Greasy patch, charged rim: redesigning a small helical binder, one step at a time

The target is the GatB/YqeY domain-containing protein from Candidatus Saccharibacteria bacterium, and the site in question poses a mixed chemical problem. Its middle is greasy, with Met14 and Leu15 next to Thr16 and Gly17, and Val22 further along. Around that patch sit positive charges: Lys11, Lys19, Arg26 and Lys29. A binder has to bury oily side chains in the middle while dealing with the charges at the rim.

The target sequence: MIKESIEKDLKAAMLTGDKRLVSILRSIKSAILYKEVAEGKRDTGLDETSIISVLKKEQKSREDAVDLYEKANEVERADEEQYQINVIKKYLPEEVAESRIKQLVDEAINTLDIGTPNSKDLGAIIGYVKKAEPNAEGSIIARVVNIIINS

The binder is an 87-residue minibinder that meets this site mainly with its third and fourth helices. On helix 3, Val57 and Phe60 cover Met14, Asn64 hydrogen-bonds to the backbone of Leu15, and Glu53 and Asp54 form salt bridges with Arg26. On helix 4, Met82 and Val86 rest against Leu15.

The starting binder sequence: SINDIIDEILRQIAKTLVDILEKYPLGGKENYRVLKVLLKTLLESHNRGALDEDLAVAAFGFYNEHKAGFTDEEREELESLMEEVVA

Predicted starting complex, target first:
């Protein structure tokens, strides 16, 4: 389970004296705890989907920071944020490939008997794809659907 | 509170011992002596629920950097203390 893996890795990082790894693992452990308290789930813990959501939020925040630091030519700060992104990604499921999203959009069109898709079908197609792949980015799904619509 | 004061005192002792280990080339026996006191201090903080994890990481980092200079008995003792600190 993700939370247990983070806790195990944090203890190992501490024992080896890896300060850089300890810093990011403590940060994401704290983010999970904060969400557990906010949702009244401290005793039961968050489910895996909720933990993945917390980690994706932490990843996105750091991606935004990388963009800002790169624009400011703050190379070392951008590198530290990228390191932390890479650590967070180890606990996340692999990103859903655009080819997989395209496959699911095609399946949605067939399963929902849409025929020639148009913009009013977008919500139904996104719903189908996200049901099969909850981690698929809505913006990528929409892009794939729009390509099909305009083809 | 008095508990907060005790915890801060333990943290300051551990911080001072880390500073000594990092700043002074003490030699193998003195490194062992100071590190043992440091780990026992950190263990007390852990048992009280107030461990400063940055100081623990610094102590563990020092151990790993210098462990070739300890005897087998010293390494076994120090590693047992380290495991208790993170237990």
């Amino acid at each position: 389970m993700i939370k247990e893996s983070i806790e195990k890795d944090l203890k190992a990082a501490m024992l080896t004296g890896d300060k850089r790894l300890v810093s990011i693992l403590r940060s994401i452990k704290s983010a999970i705890l904060y969400k557990e308290v906010a949702e009244g789930k401290r005793d039961t813990g968050l489910d895996e989907t909720s933990i993945i959501s917390v980690l994706k939020k932490e990843q996105k925040s750091r991606e935004d920071a990388v963009d800002l630091y790169e624009k400011a030519n703050e190379v070392e700060r951008a590198d530290e944020e990228q390191y932390q992104i890479n650590v967070i990604k180890k606990y996340l499921p692999e990103e859903v490939a655009e080819s997989r999203i395209k496959q699911l959009v095609d399946e949605a069109i067939n399963t929902l008997d849409i025929g020639t898709p148009n913009s009013k079908d977008l919500g139904a197609i996104i719903g189908y794809v996200k049901k099969a792949e909850p981690n698929a980015e809505g913006s990528i799904i929409a892009r794939v659907v729009n390509i099909i619509i305009n083809s | 509170s008095i508990n907060d004061i005790i915890d801060e005192i333990l943290r300051q002792i551990a911080k001072t011992l880390v500073d000594i280990l990092e700043k002074y080339p003490l030699g193998g026996k003195e490194n062992y002596r100071v590190l043992k006191v440091l780990l026992k201090t950190l263990l007390e903080s852990h048992n009280r629920g107030a461990l400063d994890e940055d100081l623990a990481v610094a102590a563990f980092g020092f151990y790993n950097e210098h462990k070739a200079g300890f005897t087998d008995e010293e390494r076994e003792e120090l590693e047992s203390l380290m495991e208790e600190v993170v237990a």

Every structure and every outcome here is computed: the text reports predicted shifts in binding, and nobody has measured them. Whether any of these designs really binds is unknown. Each step is compared with the reference, meaning the best design so far, and a substitution is carried forward only if the prediction improves.

1. Does Glu83→Tyr, on the binder's helix 4, do anything to binding at all?
Prediction: yes, it weakens it. The reference stays as it was. Glu83 sits at the edge of the interface, only grazing the target's Leu15. With Tyr83 the model no longer settles on a reliable placement, so there are no new contacts to read. One inference is that a bulky aromatic ring is hard to accommodate at this edge, where the glutamate asked for little room.

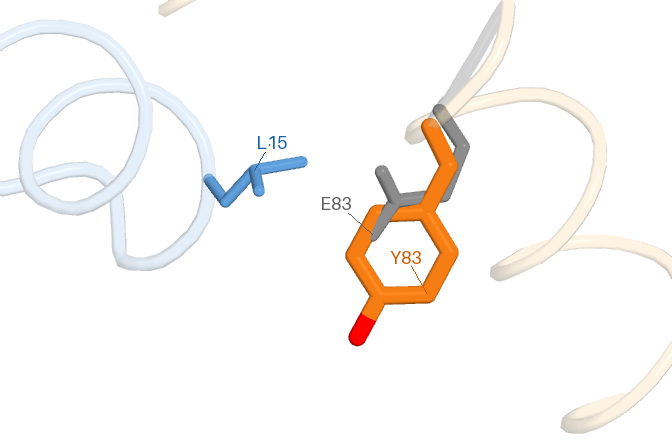
Close-up of Glu83→Tyr beside the target's Leu15, with the old side chain in gray, the new one in orange and the target residue in blue. Only one of the repeated predictions is pictured each time, with dashes for its possible hydrogen bonds; a bond that most other predictions lack is treated as absent in the text.

2. Say whether Val57→Leu/Asn64→Phe/Glu83→Lys, made together, hurts or helps the binder's binding to the target.
Prediction: it helps, and this triple variant becomes the reference. Leu57 keeps hold of the target's Met14 and Val22 and reaches Arg26, but gives up Gly17 and Lys19. Phe64 trades Asn64's hydrogen bond to the Leu15 backbone for broad contact with Leu15, Thr16 and Gly17. Lys83 now rests against Leu15, while the binder's Met82 lets go of it, and Glu53 gains a salt bridge with Lys29. More greasy surface over Leu15 is a plausible reason for the gain, but the three substitutions came together and none can be credited alone.

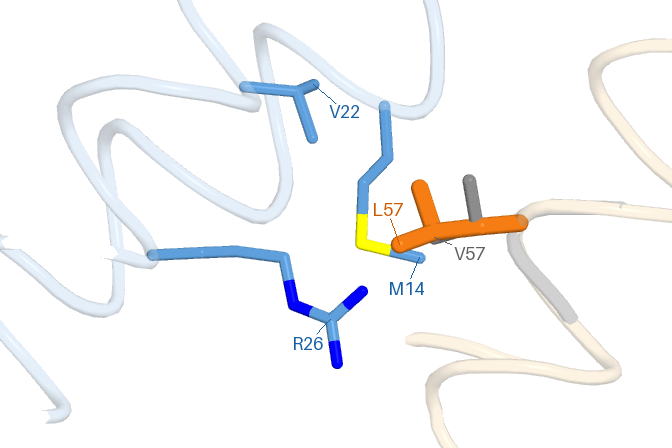
Close-up of Val57→Leu with the old binder laid onto the new pose, showing the target's Met14, Val22 and Arg26.

3. What does Phe60→Leu, in the middle of helix 3, do to the binding of the binder?
Prediction: it impairs binding, by a large margin. The reference is unchanged. Phe60 lies against the target's Met14, and with Leu60 the model finds no placement it can trust. Both side chains are hydrophobic, so a loss of greasy character cannot be the explanation. The contacts show that this position is sensitive, but not why leucine fails.

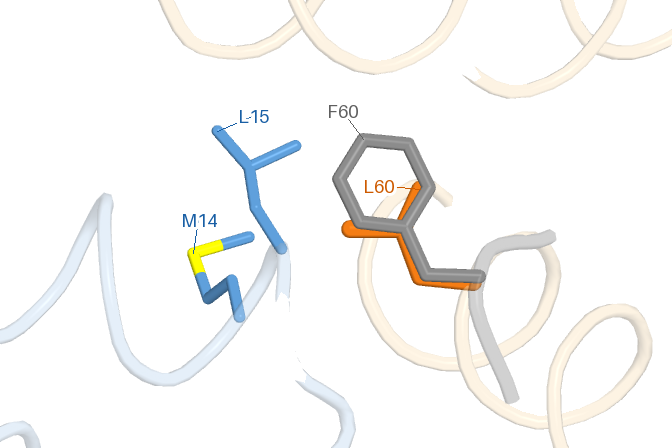
Close-up of Phe60→Leu, with the target's Met14 and Leu15 drawn.

4. Does Lys15→Glu, on helix 1, help or hurt?
Prediction: neither. Binding comes out about the same, and the reference keeps its lysine. Residue 15 of the binder makes no lasting contact with the target before or after the change. Reversing a charge is a drastic edit chemically, but here it happens away from the interface, which probably explains why so little follows.

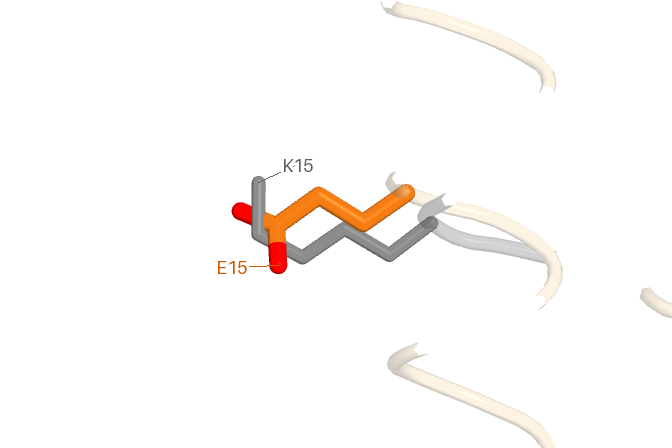
Close-up of Lys15→Glu, where no target residue is close enough to be drawn.

5. Does the Phe60→Val variant bind the target less or more avidly than the reference?
Prediction: less avidly, and by a wide margin. Phe60 is retained. Its contact with the target's Met14 is again the one at stake, and again the variant yields no dependable pose. Valine is much smaller than phenylalanine, so it may leave part of the space over Met14 unfilled. That is an inference from size alone, since the variant offers no trustworthy contacts to confirm it.

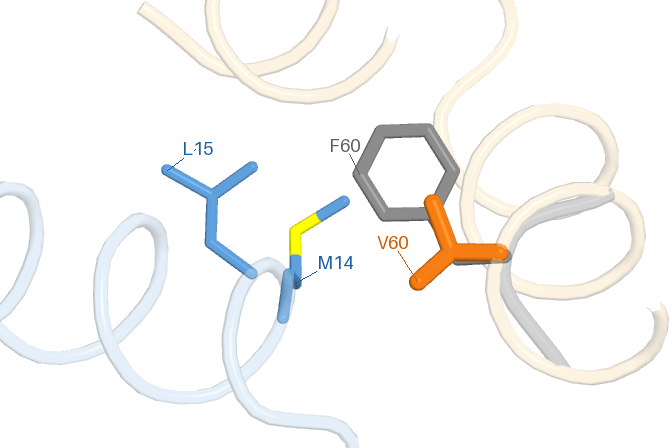
Close-up of Phe60→Val, the variant laid onto the earlier design's pose, with the target's Met14 and Leu15.

6. Which better describes the Leu26→Met variant, with its change in a binder loop: a stronger binder than the reference, or a weaker one?
Prediction: a stronger binder, so Met26 is carried forward. Neither Leu26 nor Met26 has a stable contact with the target, and no other contact is seen to change. The interface therefore does not explain this gain. An effect on the binder's own folding is possible, but nothing here demonstrates it.

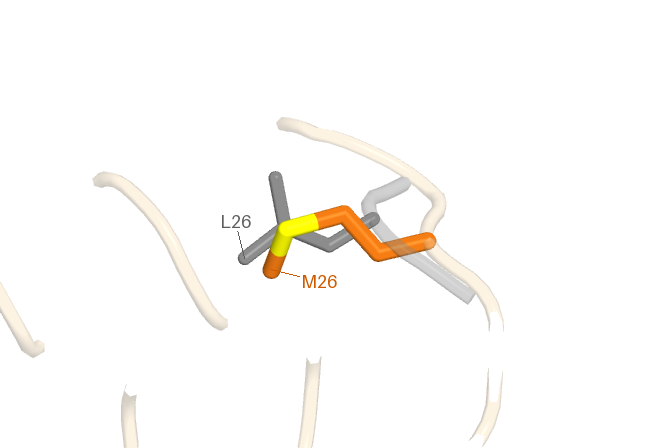
Close-up of Leu26→Met, where no target residue is close enough to be drawn.

7. Does Asp54→Pro/Lys83→Gly/Ala87→Glu do anything to binding at all?
Prediction: yes, it weakens it severely, and all three substitutions are dropped. In the reference, Asp54 forms a salt bridge with the target's Arg26, Lys83 rests against Leu15, and Ala87 only brushes Lys11. The variant has no reliable pose in which to look for replacements. Proline tends to disrupt a helix and glycine offers no side chain to cover Leu15, so either could contribute. The combination does not reveal which matters most.

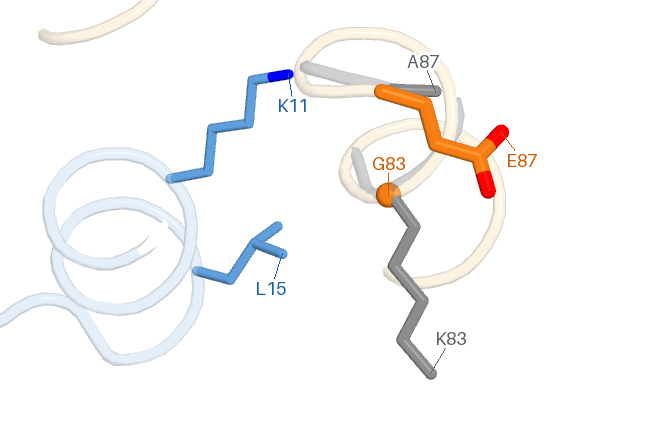
Close-up of Lys83→Gly and Ala87→Glu, the variant laid onto the earlier design's pose, with the target's Lys11 and Leu15.

8. Say whether Phe60→Lys/Phe64→Leu/Lys83→Met hurts or helps binding.
Prediction: it hurts, badly, and the reference stands. Phe60 covers the target's Met14 and Leu15, Phe64 spreads over Leu15, Thr16 and Gly17, and Lys83 touches Leu15. None of these contacts can be traced in the variant, whose placement is uncertain. Putting a charged lysine where a greasy side chain had covered Met14 is a likely problem, though the other two substitutions may share the blame.

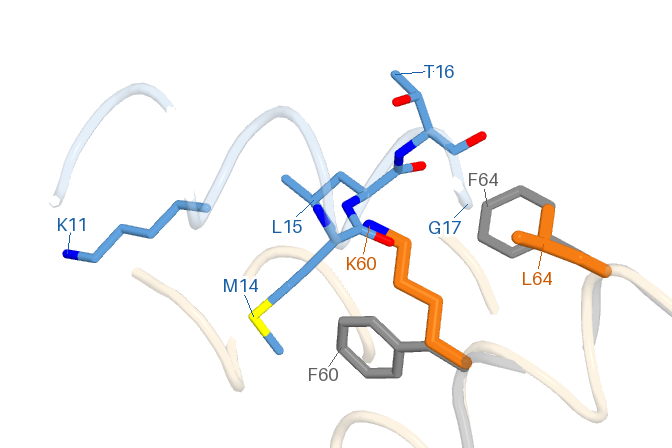
Close-up of Phe60→Lys and Phe64→Leu, the variant laid onto the earlier design's pose, with the target's Lys11, Met14, Leu15, Thr16 and Gly17.

9. What does Leu57→Val, which restores the starting residue on helix 3, do to binding?
Prediction: it enhances binding, and Val57 returns to the reference. The contacts are the same on both sides of the change: Met14, Val22 and Arg26 of the target. What differs is bulk. The smaller valine may sit against these three residues with less crowding, an inference the contact pattern allows but does not prove. Because this substitution was made alone, the predicted gain belongs to it.

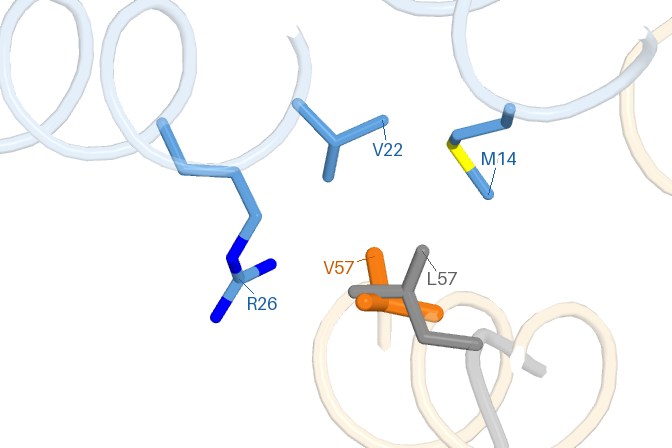
Close-up of Leu57→Val, with the target's Met14, Val22 and Arg26.

10. Does Asp54→Gly/Gly61→Gln/Glu76→Ala help or hurt?
Prediction: it helps, and the trio is carried forward. Gly54 gives up the salt bridge with the target's Arg26 and leaves only a faint contact there. Gln61, also on helix 3, lies along Lys19, which Gly61 had only grazed. Residue 76, on helix 4, has no stable target contact either way. The longer, polar glutamine may suit the neighborhood of a lysine and repay the lost salt bridge, but the gain cannot be divided among the three.

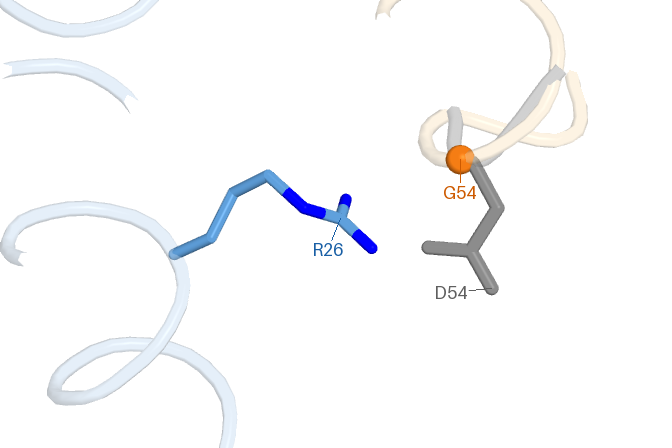
Close-up of Asp54→Gly, with the target's Arg26.

11. Does the Met82→Glu variant, changed on helix 4, bind less or more avidly than the reference?
Prediction: less avidly, with a large loss. Met82 stays. Its contact with the target's Leu15 is slight in the reference, yet replacing it leaves the model without a dependable pose. Glutamate brings a negative charge to a spot beside a greasy leucine, and that mismatch is the likeliest reason. A light contact is evidently not a free position.

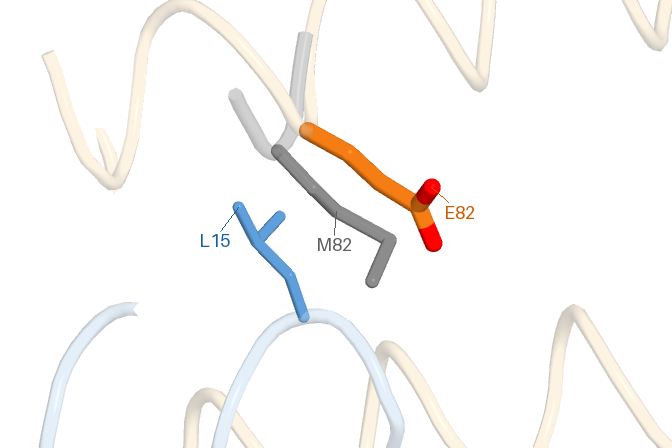
Close-up of Met82→Glu, with the target's Leu15.

12. Which better describes the Phe60→Ile variant: a stronger binder than the reference, or a weaker one?
Prediction: neither; it binds about equally well, and the reference keeps Phe60. Ile60 still covers the target's Met14, and the binder's Met82 now rests more firmly on Leu15. Keeping a hydrophobic contact with Met14 may be enough to hold binding level. So an aromatic ring is not strictly required here. Why isoleucine is tolerated when leucine and valine were not is unexplained, and those two were tried in earlier versions of the binder.

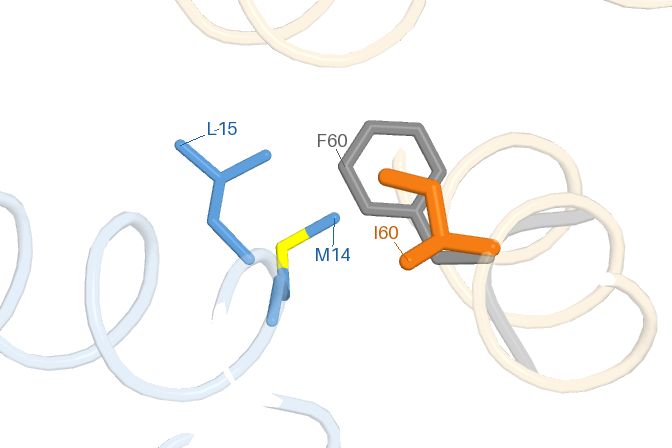
Close-up of Phe60→Ile, with the target's Met14 and Leu15.

13. Does Phe64→Asp/Lys83→Glu/Ala87→Val do anything to binding at all?
Prediction: yes, it weakens it drastically, and none of the three is kept. Phe64 had covered the target's Leu15, Thr16 and Gly17, Lys83 had rested against Leu15, and Ala87 had just reached Lys11. The variant has no pose firm enough to show what replaces them. Exchanging a large greasy ring for a small charged side chain over Leu15 is a probable cause, but the bundle leaves each share unsettled.

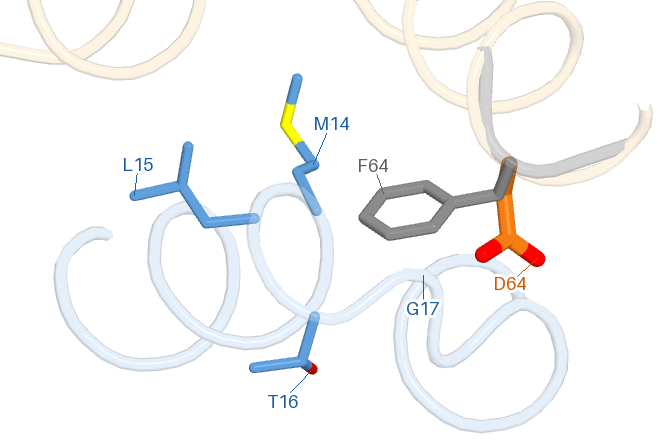
Close-up of Phe64→Asp, the variant laid onto the earlier design's pose, with the target's Met14, Leu15, Thr16 and Gly17.

14. Say whether Val57→Leu/Glu65→Asp/Val86→Ile hurts or helps binding.
Prediction: it hurts, plainly but not catastrophically, and the reference is unchanged. Leu57 touches the same target residues as Val57, and Asp65 preserves Glu65's salt bridge with Lys19. Ile86 keeps its backbone hydrogen bond to Lys11 and its contacts with Lys11 and Leu15, but loses Met14. That lost contact may account for part of the drop, although the three changes cannot be separated.

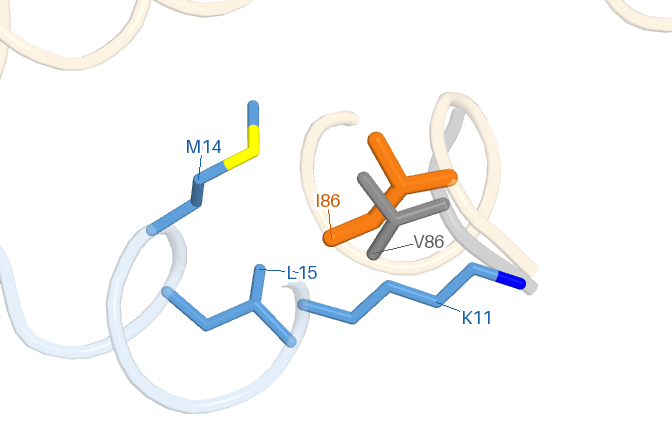
Close-up of Val86→Ile, with the target's Lys11, Met14 and Leu15.

15. What does Glu53→Pro, on helix 3, do to the binding of the binder?
Prediction: it impairs binding severely, so Glu53 remains. Glu53 forms salt bridges with the target's Arg26 and Lys29 and lies against Leu10, despite having the like-charged Glu7 nearby. Pro53 retains only a faint touch on Arg26, and the binder's Val86 loses Met14 as well. Losing the negative charge that pairs with Arg26 and Lys29 is the simplest explanation, and proline's poor fit within a helix may add to it.

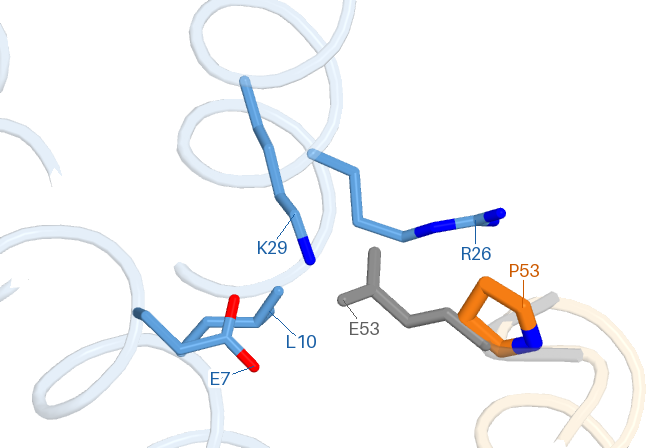
Close-up of Glu53→Pro, with the target's Glu7, Leu10, Arg26 and Lys29.

16. Does Val57→Ile/Glu65→Leu/Lys83→Ile help or hurt?
Prediction: it hurts, by a large margin, and the reference is retained. Ile57 keeps all of Val57's contacts. Leu65, however, loses the salt bridge with the target's Lys19 and finds no stable contact in its place, Ile83 meets Leu15 only weakly, and Glu53 loses its salt bridge with Arg26. Less charge pairing with the positive rim is the likely theme, though no single substitution can be held responsible.

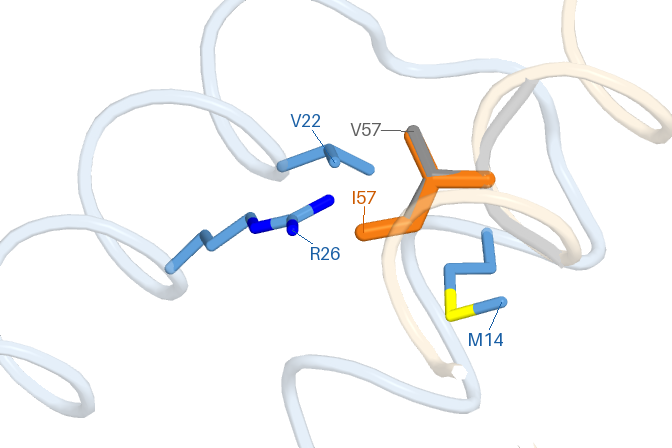
Close-up of Val57→Ile, with the target's Met14, Val22 and Arg26.

The best design overall is therefore the reference set at step 10, predicted to bind far better than the starting binder. It differs from the start by Leu26→Met, Asp54→Gly, Gly61→Gln, Asn64→Phe, Glu76→Ala and Glu83→Lys, with Val57 back in its original form.

The final binder sequence: SINDIIDEILRQIAKTLVDILEKYPMGGKENYRVLKVLLKTLLESHNRGALDEGLAVAAFQFYFEHKAGFTDEERAELESLMKEVVA

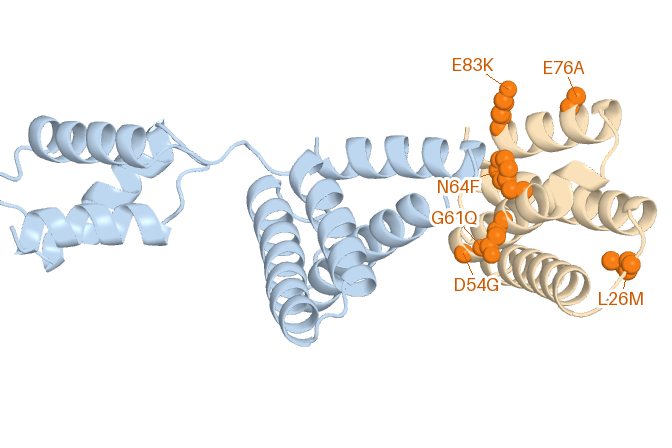
The whole final complex, with the target in pale blue, the binder in pale orange and the side chains that differ from the start shown as orange spheres.

What does this target want from a binder? The predictions favor a greasy center on helix 3. Position 60 needs a hydrophobic side chain over the target's Met14: phenylalanine and isoleucine serve equally, while leucine and valine fail for reasons the contacts do not reveal. Position 64 appears to suit phenylalanine, which covers Leu15, Thr16 and Gly17, though it was only ever changed in company. Position 57 favors valine over leucine, a preference supported by a substitution made alone; isoleucine appeared only in a losing combination.

Around that center, the predictions favor acids facing the target's positive charges. Glu53 pairs with Arg26 and Lys29, and proline there is very costly. An acid at 65 pairs with Lys19, and losing it coincided with a large drop. Not every salt bridge is essential, since Asp54's was given up in a combination that improved. Gln61, which lies along Lys19, arrived in that same combination.

On helix 4, Met82 should stay free of negative charge, and Val86 is best left alone on present evidence, its only replacement having come in a weaker combination. Lysine is the best-supported choice at 83, but only tyrosine was tested there by itself, and that was in the starting design. Above all, the predictions advise against placing charge over Met14 and Leu15, or proline in the helix that covers them.